# Fitting a nanobody to a DUF4258 protein

The site on this DUF4258 domain-containing protein poses a mixed chemical problem. Its strands and loops put greasy side chains close to amides, arginines and acids. A binder has to cover the nonpolar parts while finding partners for any polar groups it cuts off from water.

The target sequence: MSKVTYTEHLRLRLKVRKIPKEYPAKIYENPEQNFFDNAEQRRIAVKKLYYNKKMRNMMIVYDENDGFAEIVTIHPISDEKIVNRVISGRWIKNE

The starting nanobody: QVQLQESGGGLVQPGGSLRLSCSASGSTSSIKNMGWYRQALGKQRELVANILSDGIIFYIDSVKGRFTISRDNAKNMVYLQMNSLKPEDTAVYFCNAAASAGYSSFRREQYWGQGTQVTVSS

The predicted pose of the binder on its target:
């Protein structure tokens, strides 16, 4: 039984953006960076994966409750945007 | 709808302690996360600490080891124990709750208290 579920919004995003279906779970299971987004009140995980002809930071937005994760969206994010979100205090590093 | 009421602010000398309390009323079963933000004069409001419904806690670096957030879900209360207070902790402290928005699991509604002043001055 998978402990990870995808929202309908995420499934549509994967199809429209042509992102491999396994990417959100792959990011959740073995993230390279973790944050809390205090503006949207959701958790963030980031991992470099191949997308659109090069390795890119791919981020997911998710909740975790009662031992199950619900992944809500996925998109690429630049190093510069990650730094800006941390410096501004919007994203809190998970340590 | 969720209503939040803070208490416990005040004037304290550097090195002192204060304990903030926040009670939630209304549609409290929809609350996922609770937390404390602060806003110093002339600055943007910033997160201080957040506690999620599963008990996971986040602190900003400047308060780690000095502040402790806790939550009593049965009483719909969140607390912030502030020890070793410094002048830079002076701010209005706001209680915050993030709740499910009814039919949309993606969007979170955020509710805010009126704020309580904490002043750390020698």
């Amino acid at each position: 039984m998978s402990k990870v579920t995808y929202t309908e919004h995420l499934r549509l995003r994967l199809k429209v953006r042509k992102i491999p279906k396994e990417y959100p779970a792959k990011i959740y299971e073995n993230p390279e960076q973790n944050f809390f987004d205090n503006a949207e009140q959701r958790r963030i995980a980031v991992k470099k994966l191949y997308y659109n002809k090069k390795m890119r930071n791919m981020m997911i937005v998710y909740d975790e409750n009662d031992g199950f994760a619900e992944i809500v969206t996925i998109h690429p994010i630049s190093d510069e945007k990650i730094v800006n979100r941390v410096i501004s205090g919007r994203w809190i590093k998970n340590e | 709808q969720v209503q939040l009421q803070e208490s416990g602010g005040g004037l304290v000398q550097p090195g002192g302690s204060l304990r903030l309390s926040c009670s939630a009323s209304g549609s409290t079963s929809s609350i996922k996360n609770m937390g404390w933000y602060r806003q110093a004069l002339g600055k943007q409001r910033e997160l201080v600490a957040n506690i999620l419904s599963d008990g996971i806690i986040f602190y900003i670096d400047s308060v780690k080891g000095r502040f402790t957030i806790s939550r009593d879900n049965a009483k719909n209360m969140v607390y912030l124990q502030m020890n070793s207070l410094k002048p830079e902790d002076t701010a209005v402290y706001f209680c915050n709750a993030a709740a499910s928005a009814g039919y949309s699991s993606f969007r979170r509604e955020q509710y805010w208290g009126q704020g309580t002043q904490v002043t750390v001055s020698s």

All structures and binding effects here are computed rather than measured, so they may be mistaken. Numbering is sequential along each chain, not by an antibody scheme, and residues belong to the nanobody unless labelled as the target's.

At the start, N50, L52 and F58 in the CDR2 loop gather around target F36. Target Q41 takes hydrogen bonds from N33, Y37 and N50, while CDR3 reaches target R42 and D63. Each step makes one or more swaps in the working design, the best one so far.

## CDR2 and the target's strands

Step 1 is S53->L, at a CDR2 serine that only grazes target N65. Against this target, the swap has essentially no predicted effect. Leucine grazes the same residue, so its extra carbons seem to find nothing useful to cover. The working design keeps its serine.

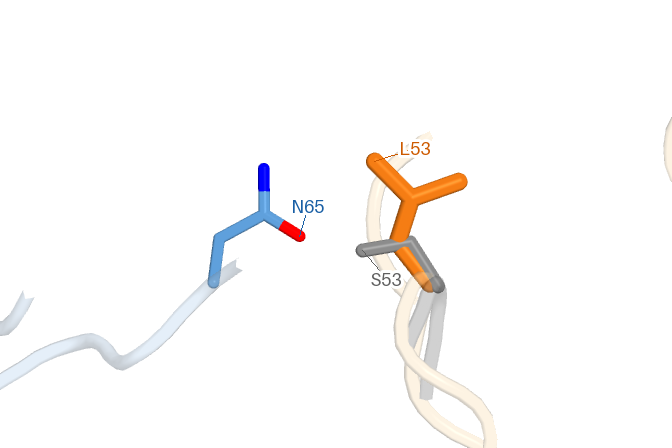
S53->L beside target N65, with the old side chain in gray, the new one in orange and the target in blue. These views use one predicted model apiece and draw its polar contacts as dashes; the text counts only contacts that most of the models share.

Step 2 combines N50->H, S53->L and F106->K. N50 rests on target F36 and hydrogen-bonds to target Q41, and S53 is near target N65. In CDR3, F106 lies against target V72 while its backbone bonds to target R42. The predicted effect on binding is strongly unfavorable, and the swaps are dropped. No reliable bound arrangement emerges. Since S53->L was harmless alone, suspicion falls on the other two.

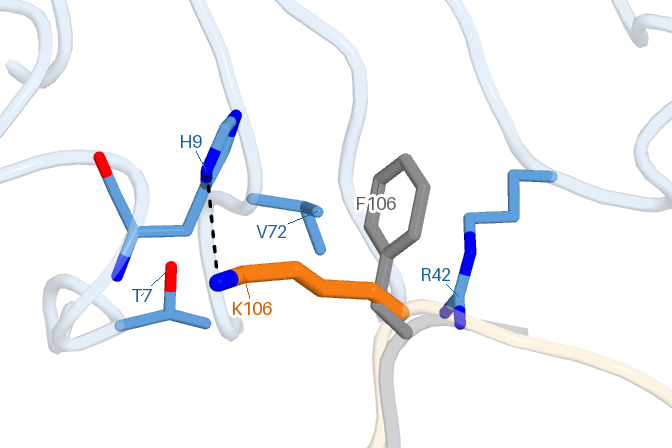
F106->K with target T7, H9, R42 and V72.

Step 3 makes F58->M, replacing a CDR2 ring that sits against target F36, I92 and N94. Relative to the working design, predicted binding deteriorates sharply, so F58 stays. The variant cannot be placed with confidence, but a flexible methionine is plausibly a poor substitute for a broad, rigid ring on this largely nonpolar patch.

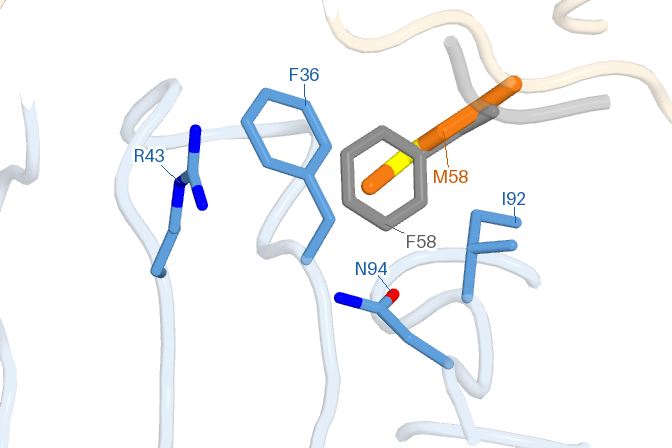
F58->M with target F36, R43, I92 and N94.

Step 4 brings S53->F, Y59->L and N96->I, at residues that lightly brush target N65, I92 and Q41, respectively. The set is predicted to be very unfavorable and is discarded. There is no dependable complex to inspect, and such faint original contacts do not explain the loss.

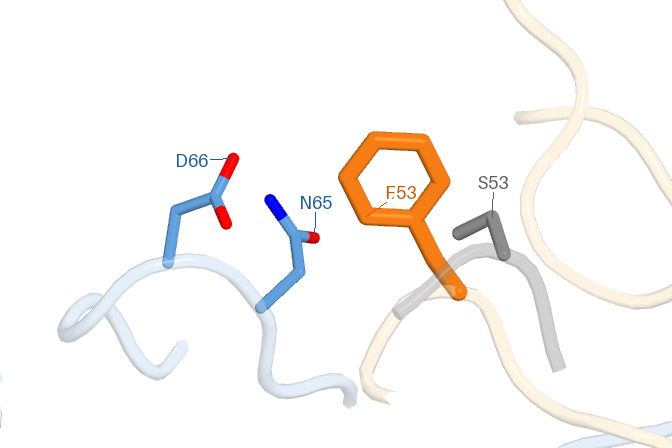
S53->F near target N65 and D66.

## CDR3, CDR2 and the target's arginines

Step 5 makes N50->R, S105->A and R108->K. N50 meets target F36 and Q41, and the S105 backbone bonds to target R42. R108 leans on target Q41 and forms a salt bridge with target D63, close to the like charge of target R42. The computed effect on binding is unfavorable, and nothing is kept. The new contacts are uncertain. Arginine may crowd position 50, or lysine may miss what R108 reached, but this step cannot separate the two.

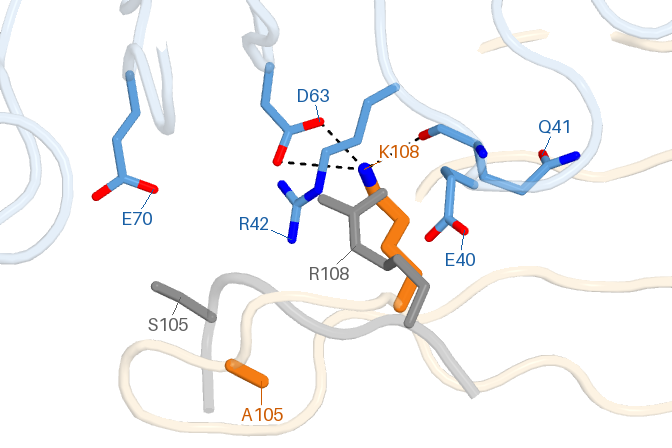
R108->K and S105->A with target E40, Q41, R42, D63 and E70.

Step 6 tries L52->I, D54->P and N96->L. L52 covers target F36 and R43, D54 skims target E64 and N65, and N96 skims target Q41. Predicted binding stays about level, and the working design stands. I52 holds only target R43 and P54 has no lasting contact, while L96 settles against target Q41 and I56 against target E64. N33 loses its bond to the target Q41 backbone, and K64 its salt bridge to target E95. Gains and losses may roughly cancel.

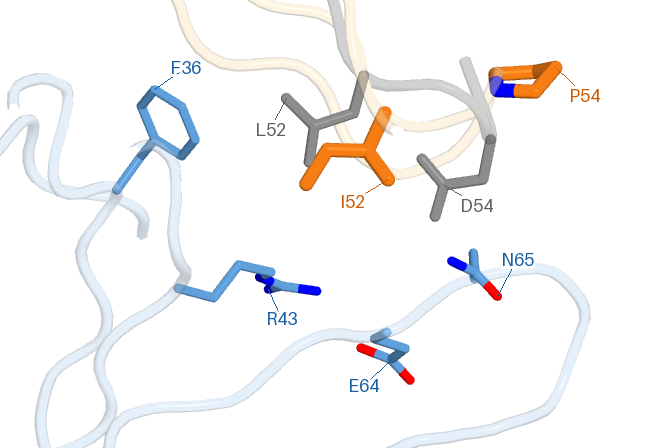
L52->I and D54->P with target F36, R43, E64 and N65.

Step 7 groups S105->A, F106->S and R108->D. The first two positions bond to target R42 through their backbones, F106 also touches target V72, and R108 pairs with target D63. The prediction is heavily unfavorable, and the set is left behind. No trustworthy complex results. One likely contributor is the aspartate, which puts a negative charge where a positive one faced a target acid.

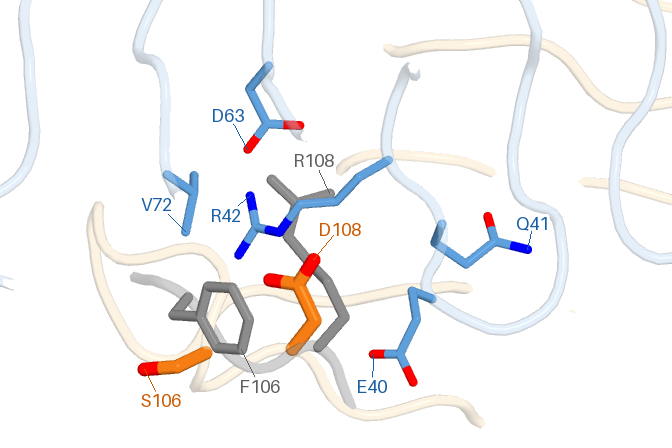
R108->D and F106->S laid onto the earlier design's pose, with target E40, Q41, R42, D63 and V72.

Step 8 makes I56->G, F106->P and R107->P. I56 and R107 only brush target R43 and R42, respectively, while F106 contacts target R42 and V72. The predicted effect on binding is favorable, and all three swaps enter the working design. P106 keeps the backbone bond to target R42 but gives up target V72. S105 loses its own bond to target R42, and D54 now rests against target E64. Prolines restrict backbone motion and may preshape CDR3, while glycine may let CDR2 adjust, but no single swap can take the credit.

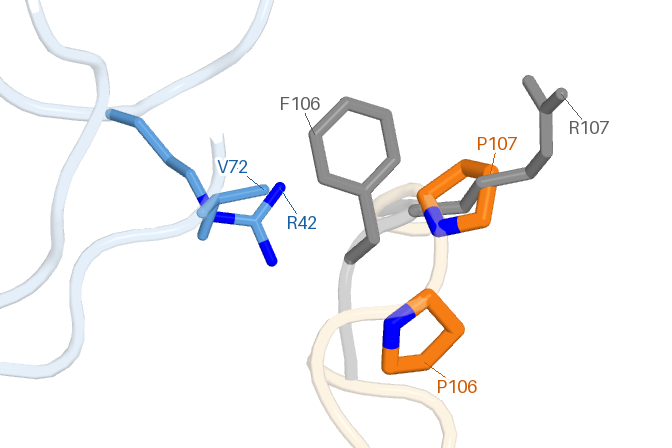
F106->P and R107->P with target R42 and V72.

Step 9 tries S105->E, P106->R and Q110->L. S105 now bonds to target E70 and touches target V72, and the P106 backbone holds target R42. Q110 bonds to the target A39 backbone and lies against target Q41. Relative to the working design, modelled binding hardly changes, so none is adopted. E105 moves onto target T7 and H9, R106 retains the backbone bond, and L110 scarcely reaches target Q41. R108 loses a bond to the target Q41 backbone, while the S104 backbone gains one to target R42. This looks like an even trade.

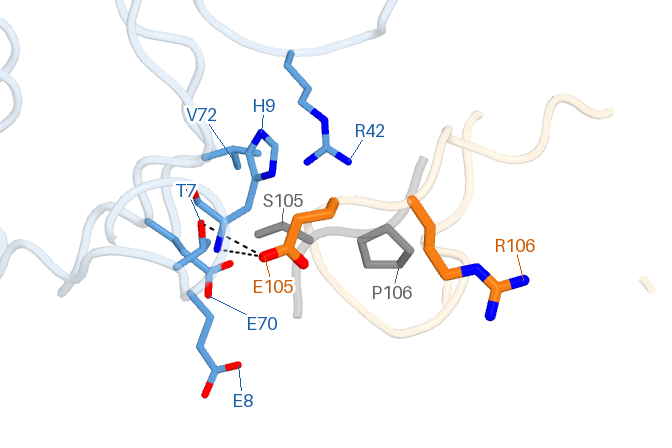
S105->E and P106->R with target T7, H9, R42, E70 and V72.

Step 10 is R108->E alone. The arginine lies against target Q41 and R42, bonds to the former's backbone, and bridges to target D63. The swap is predicted to be strongly unfavorable, and R108 stays. No convincing bound position is found. An acid might seem a good neighbor for target R42, but the result suggests that pairing with target D63, along with arginine's reach and hydrogen bonding, matters more.

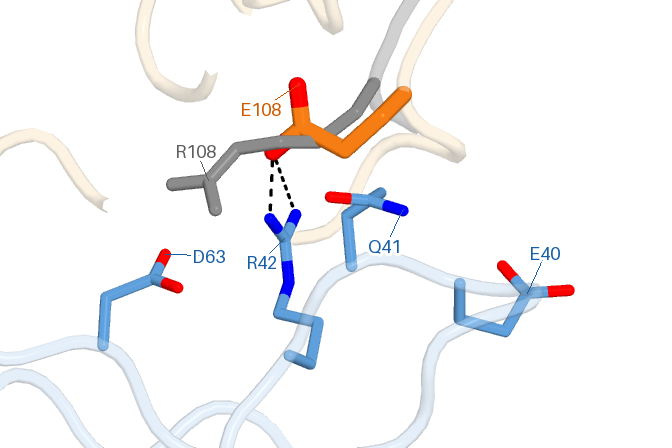
R108->E with target E40, Q41, R42 and D63.

Step 11 combines D54->E, S105->P and P106->Y. D54 forms a salt bridge with target R43 and touches target E64, S105 meets target E70 and V72, and P106 bonds to target R42. The expected effect on binding is close to null, and the working design is unchanged. E54 does what aspartate did, P105 rests on target H9, and Y106 keeps the bond. That bond uses the backbone, which probably explains why such different side chains can supply it.

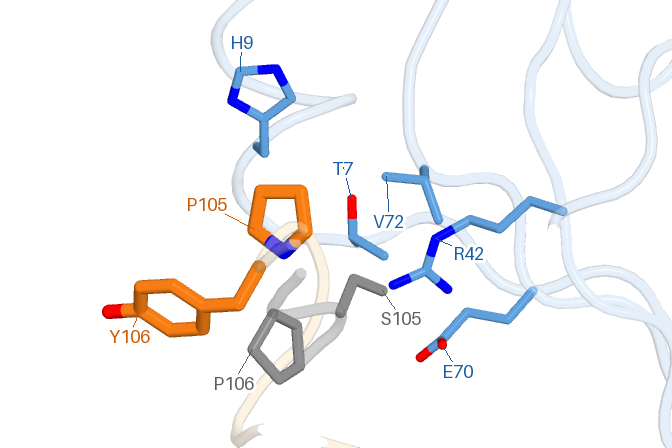
S105->P and P106->Y with target T7, H9, R42, E70 and V72.

## The patch around target F36

Step 12 makes N50->A, D54->A and F58->M. N50 touches target F36, D54 pairs with target R43, and F58 spans target F36, I92 and N94. Predicted binding deteriorates, and the swaps are set aside. A50 hardly reaches target F36, A54 touches target E64 but has no salt bridge, and M58 loses target I92. Thinner coverage of the patch fits step 3, though the lost charge pair may contribute too.

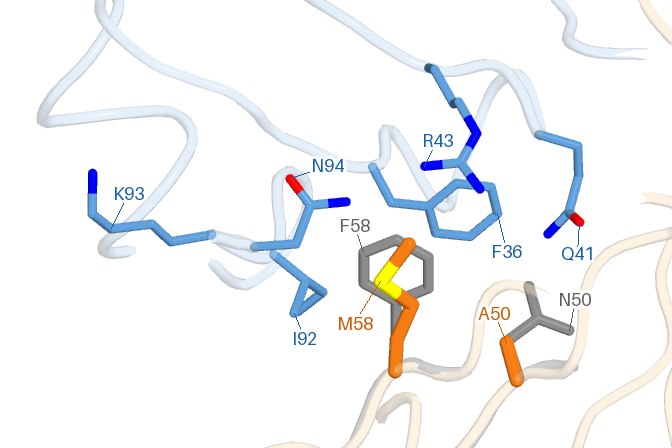
F58->M and N50->A with target F36, Q41, R43, I92 and N94.

Step 13 tries F58->Y, P106->G and Q110->K. F58 covers that same patch, P106 bonds to target R42, and Q110 meets target A39 and Q41. The combination is computed to be very unfavorable and is not kept. Y58 preserves the ring's contacts and adds a hydrogen bond to target R43, while G106 and K110 keep their predecessors' bonds. However, K110 leaves target Q41, and R108 loses its bond to that residue's backbone. Step 9 tolerated similar losses, so the contacts do not explain the drop. A looser CDR3 or the cost of burying a hydroxyl might.

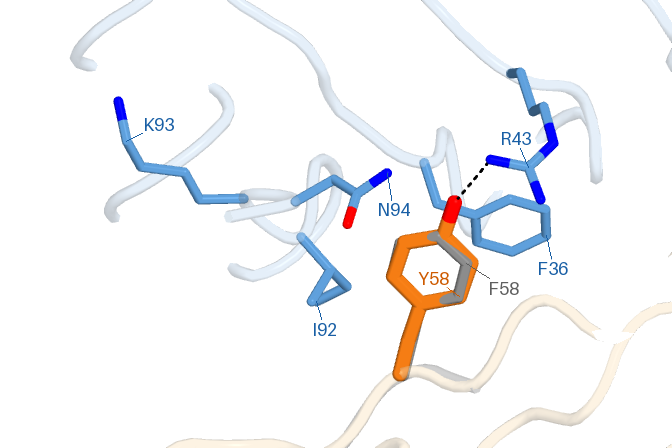
F58->Y with target F36, R43, I92, K93 and N94.

## CDR1 and the target's acidic stretch

Step 14 groups K32->Y, N50->K and D54->G. K32, in CDR1, hydrogen-bonds to target N65, N50 sits on target F36, and D54 bridges to target R43. The predicted effect on binding is severely unfavorable, so the working design stands. The variant's placement is unresolved. Glycine cannot make the salt bridge, and lysine may sit poorly in the space at position 50, but neither cause is isolated.

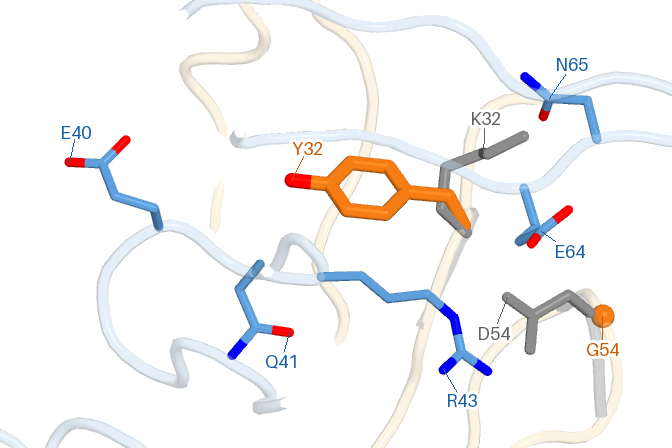
K32->Y and D54->G laid onto the earlier design's pose, with target E40, Q41, R43, E64 and N65.

Step 15 is K32->R alone, at the lysine that bonds to target N65. Relative to the working design, predicted binding improves, and the swap is carried forward. R32 still bonds to target N65, but it also lies against target D63, forms a salt bridge with it, and bonds to the target E64 backbone. The charge is the same, so the gain probably comes from shape: arginine's flat guanidinium group reaches farther and can donate hydrogen bonds across a wider span.

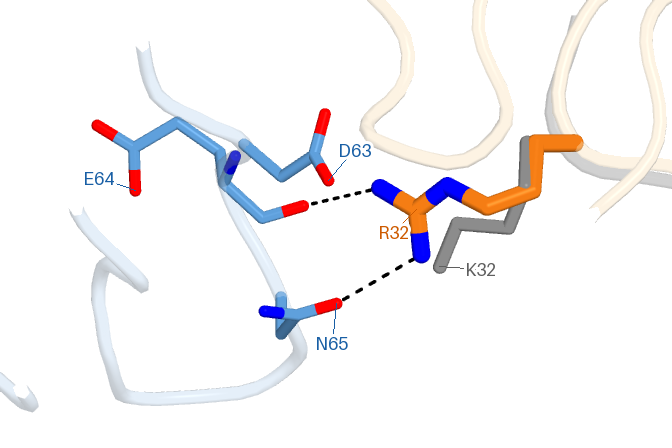
K32->R with target D63, E64 and N65.

## Along CDR2 and CDR3

Step 16 makes I57->T, at a CDR2 residue with no persistent target contact. The swap has next to no predicted effect and is not retained. Threonine finds no partner either, which may explain the indifference. Elsewhere, F58 picks up target R43 and Y37 loses its bond to the target N38 backbone.

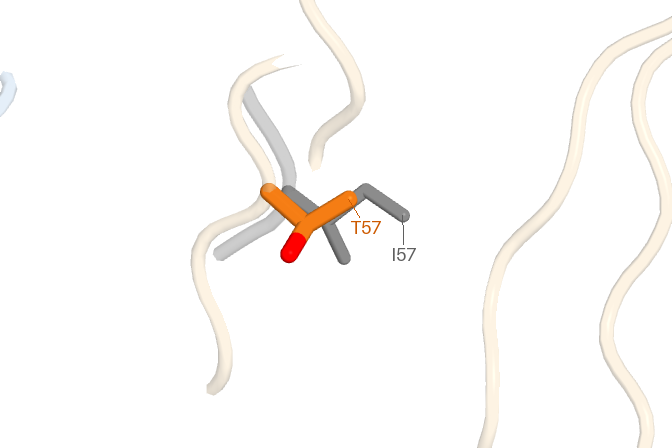
I57->T, with no target residue close enough to draw.

Step 17 is L52->M, where leucine nestles against target F36 and R43. The modelled effect on binding is unfavorable, so leucine stays. Methionine touches the same residues, and L47 even gains contact with target F36, so the contacts offer no clear explanation. A more flexible chain may cost more to hold still, which would fit the tolerance of branched isoleucine in step 6.

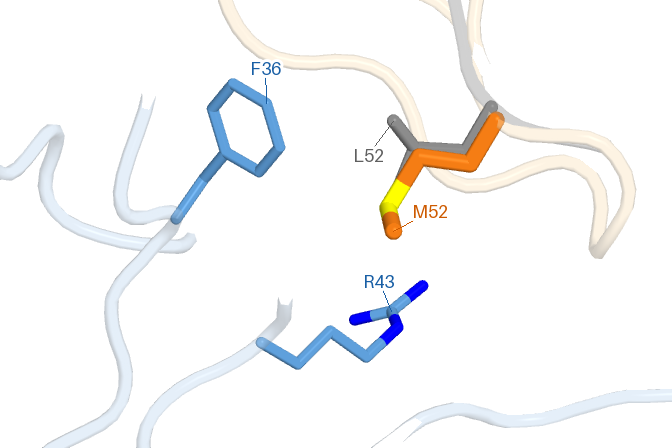
L52->M with target F36 and R43.

Step 18 tries P106->R by itself, at a proline that now only grazes target R42. Predicted binding remains much the same, and the working design keeps proline. The R106 backbone bonds to target R42, and F58 gains contact with target R43. As before, this position seems to engage the target mainly through its backbone.

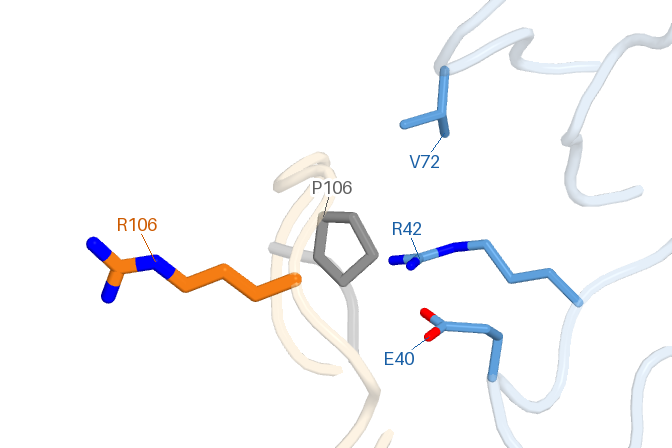
P106->R with target E40, R42 and V72.

Step 19 makes Y103->S, at a CDR3 tyrosine with no regular partner on the target. The prediction shows little effect either way, and the swap is not adopted. Serine also stays clear, although R32 loses its bond to the target E64 backbone. The ring appears to add little to the interface.

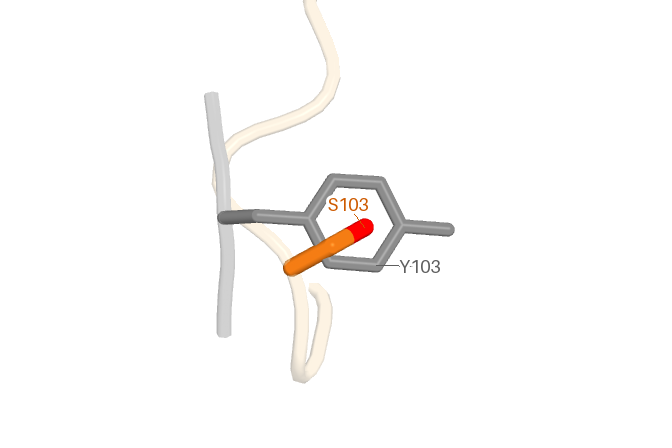
Y103->S, with no target residue near enough to be shown.

## What this target wants

The best design overall carries I56->G, F106->P and R107->P from step 8, plus K32->R from step 15. Its predicted binding is far better than that of the starting nanobody, and its interface is modelled with moderate confidence.

The final sequence: QVQLQESGGGLVQPGGSLRLSCSASGSTSSIRNMGWYRQALGKQRELVANILSDGGIFYIDSVKGRFTISRDNAKNMVYLQMNSLKPEDTAVYFCNAAASAGYSSPPREQYWGQGTQVTVSS

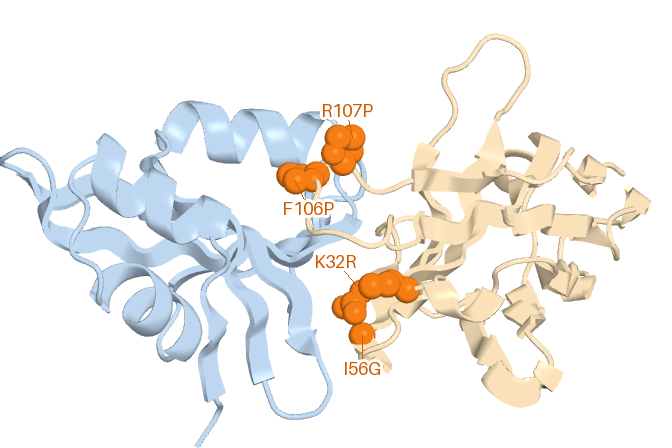
The whole final complex, with the target in pale blue, the nanobody in pale orange and the side chains that differ from the start as orange spheres.

The predictions favor arginines at positions 32 and 108, each pairing with target D63 and bonding to nearby target backbone. Around target F36, they favor phenylalanine at 58 and a branched nonpolar residue such as leucine at 52. Asparagine is the safest choice at 50, where every replacement was part of a poorer design, though none was tested alone. Either acid at 54 can pair with target R43.

N33, Y37, A98 and Q110 surround target Q41 in the final model, and L47 covers target N38 and I92, but these positions are largely untested. The prolines at 106 and 107 and the glycine at 56 are favored as a group. Positions 57, 103, 105 and 106 accept some variety.

The predictions argue against an acid at 108 and methionine at 52 or 58, and more tentatively against bulky or basic residues at 50. What they favor is snug, fairly rigid packing on the nonpolar patch, with charged side chains that can reach their partners beside it.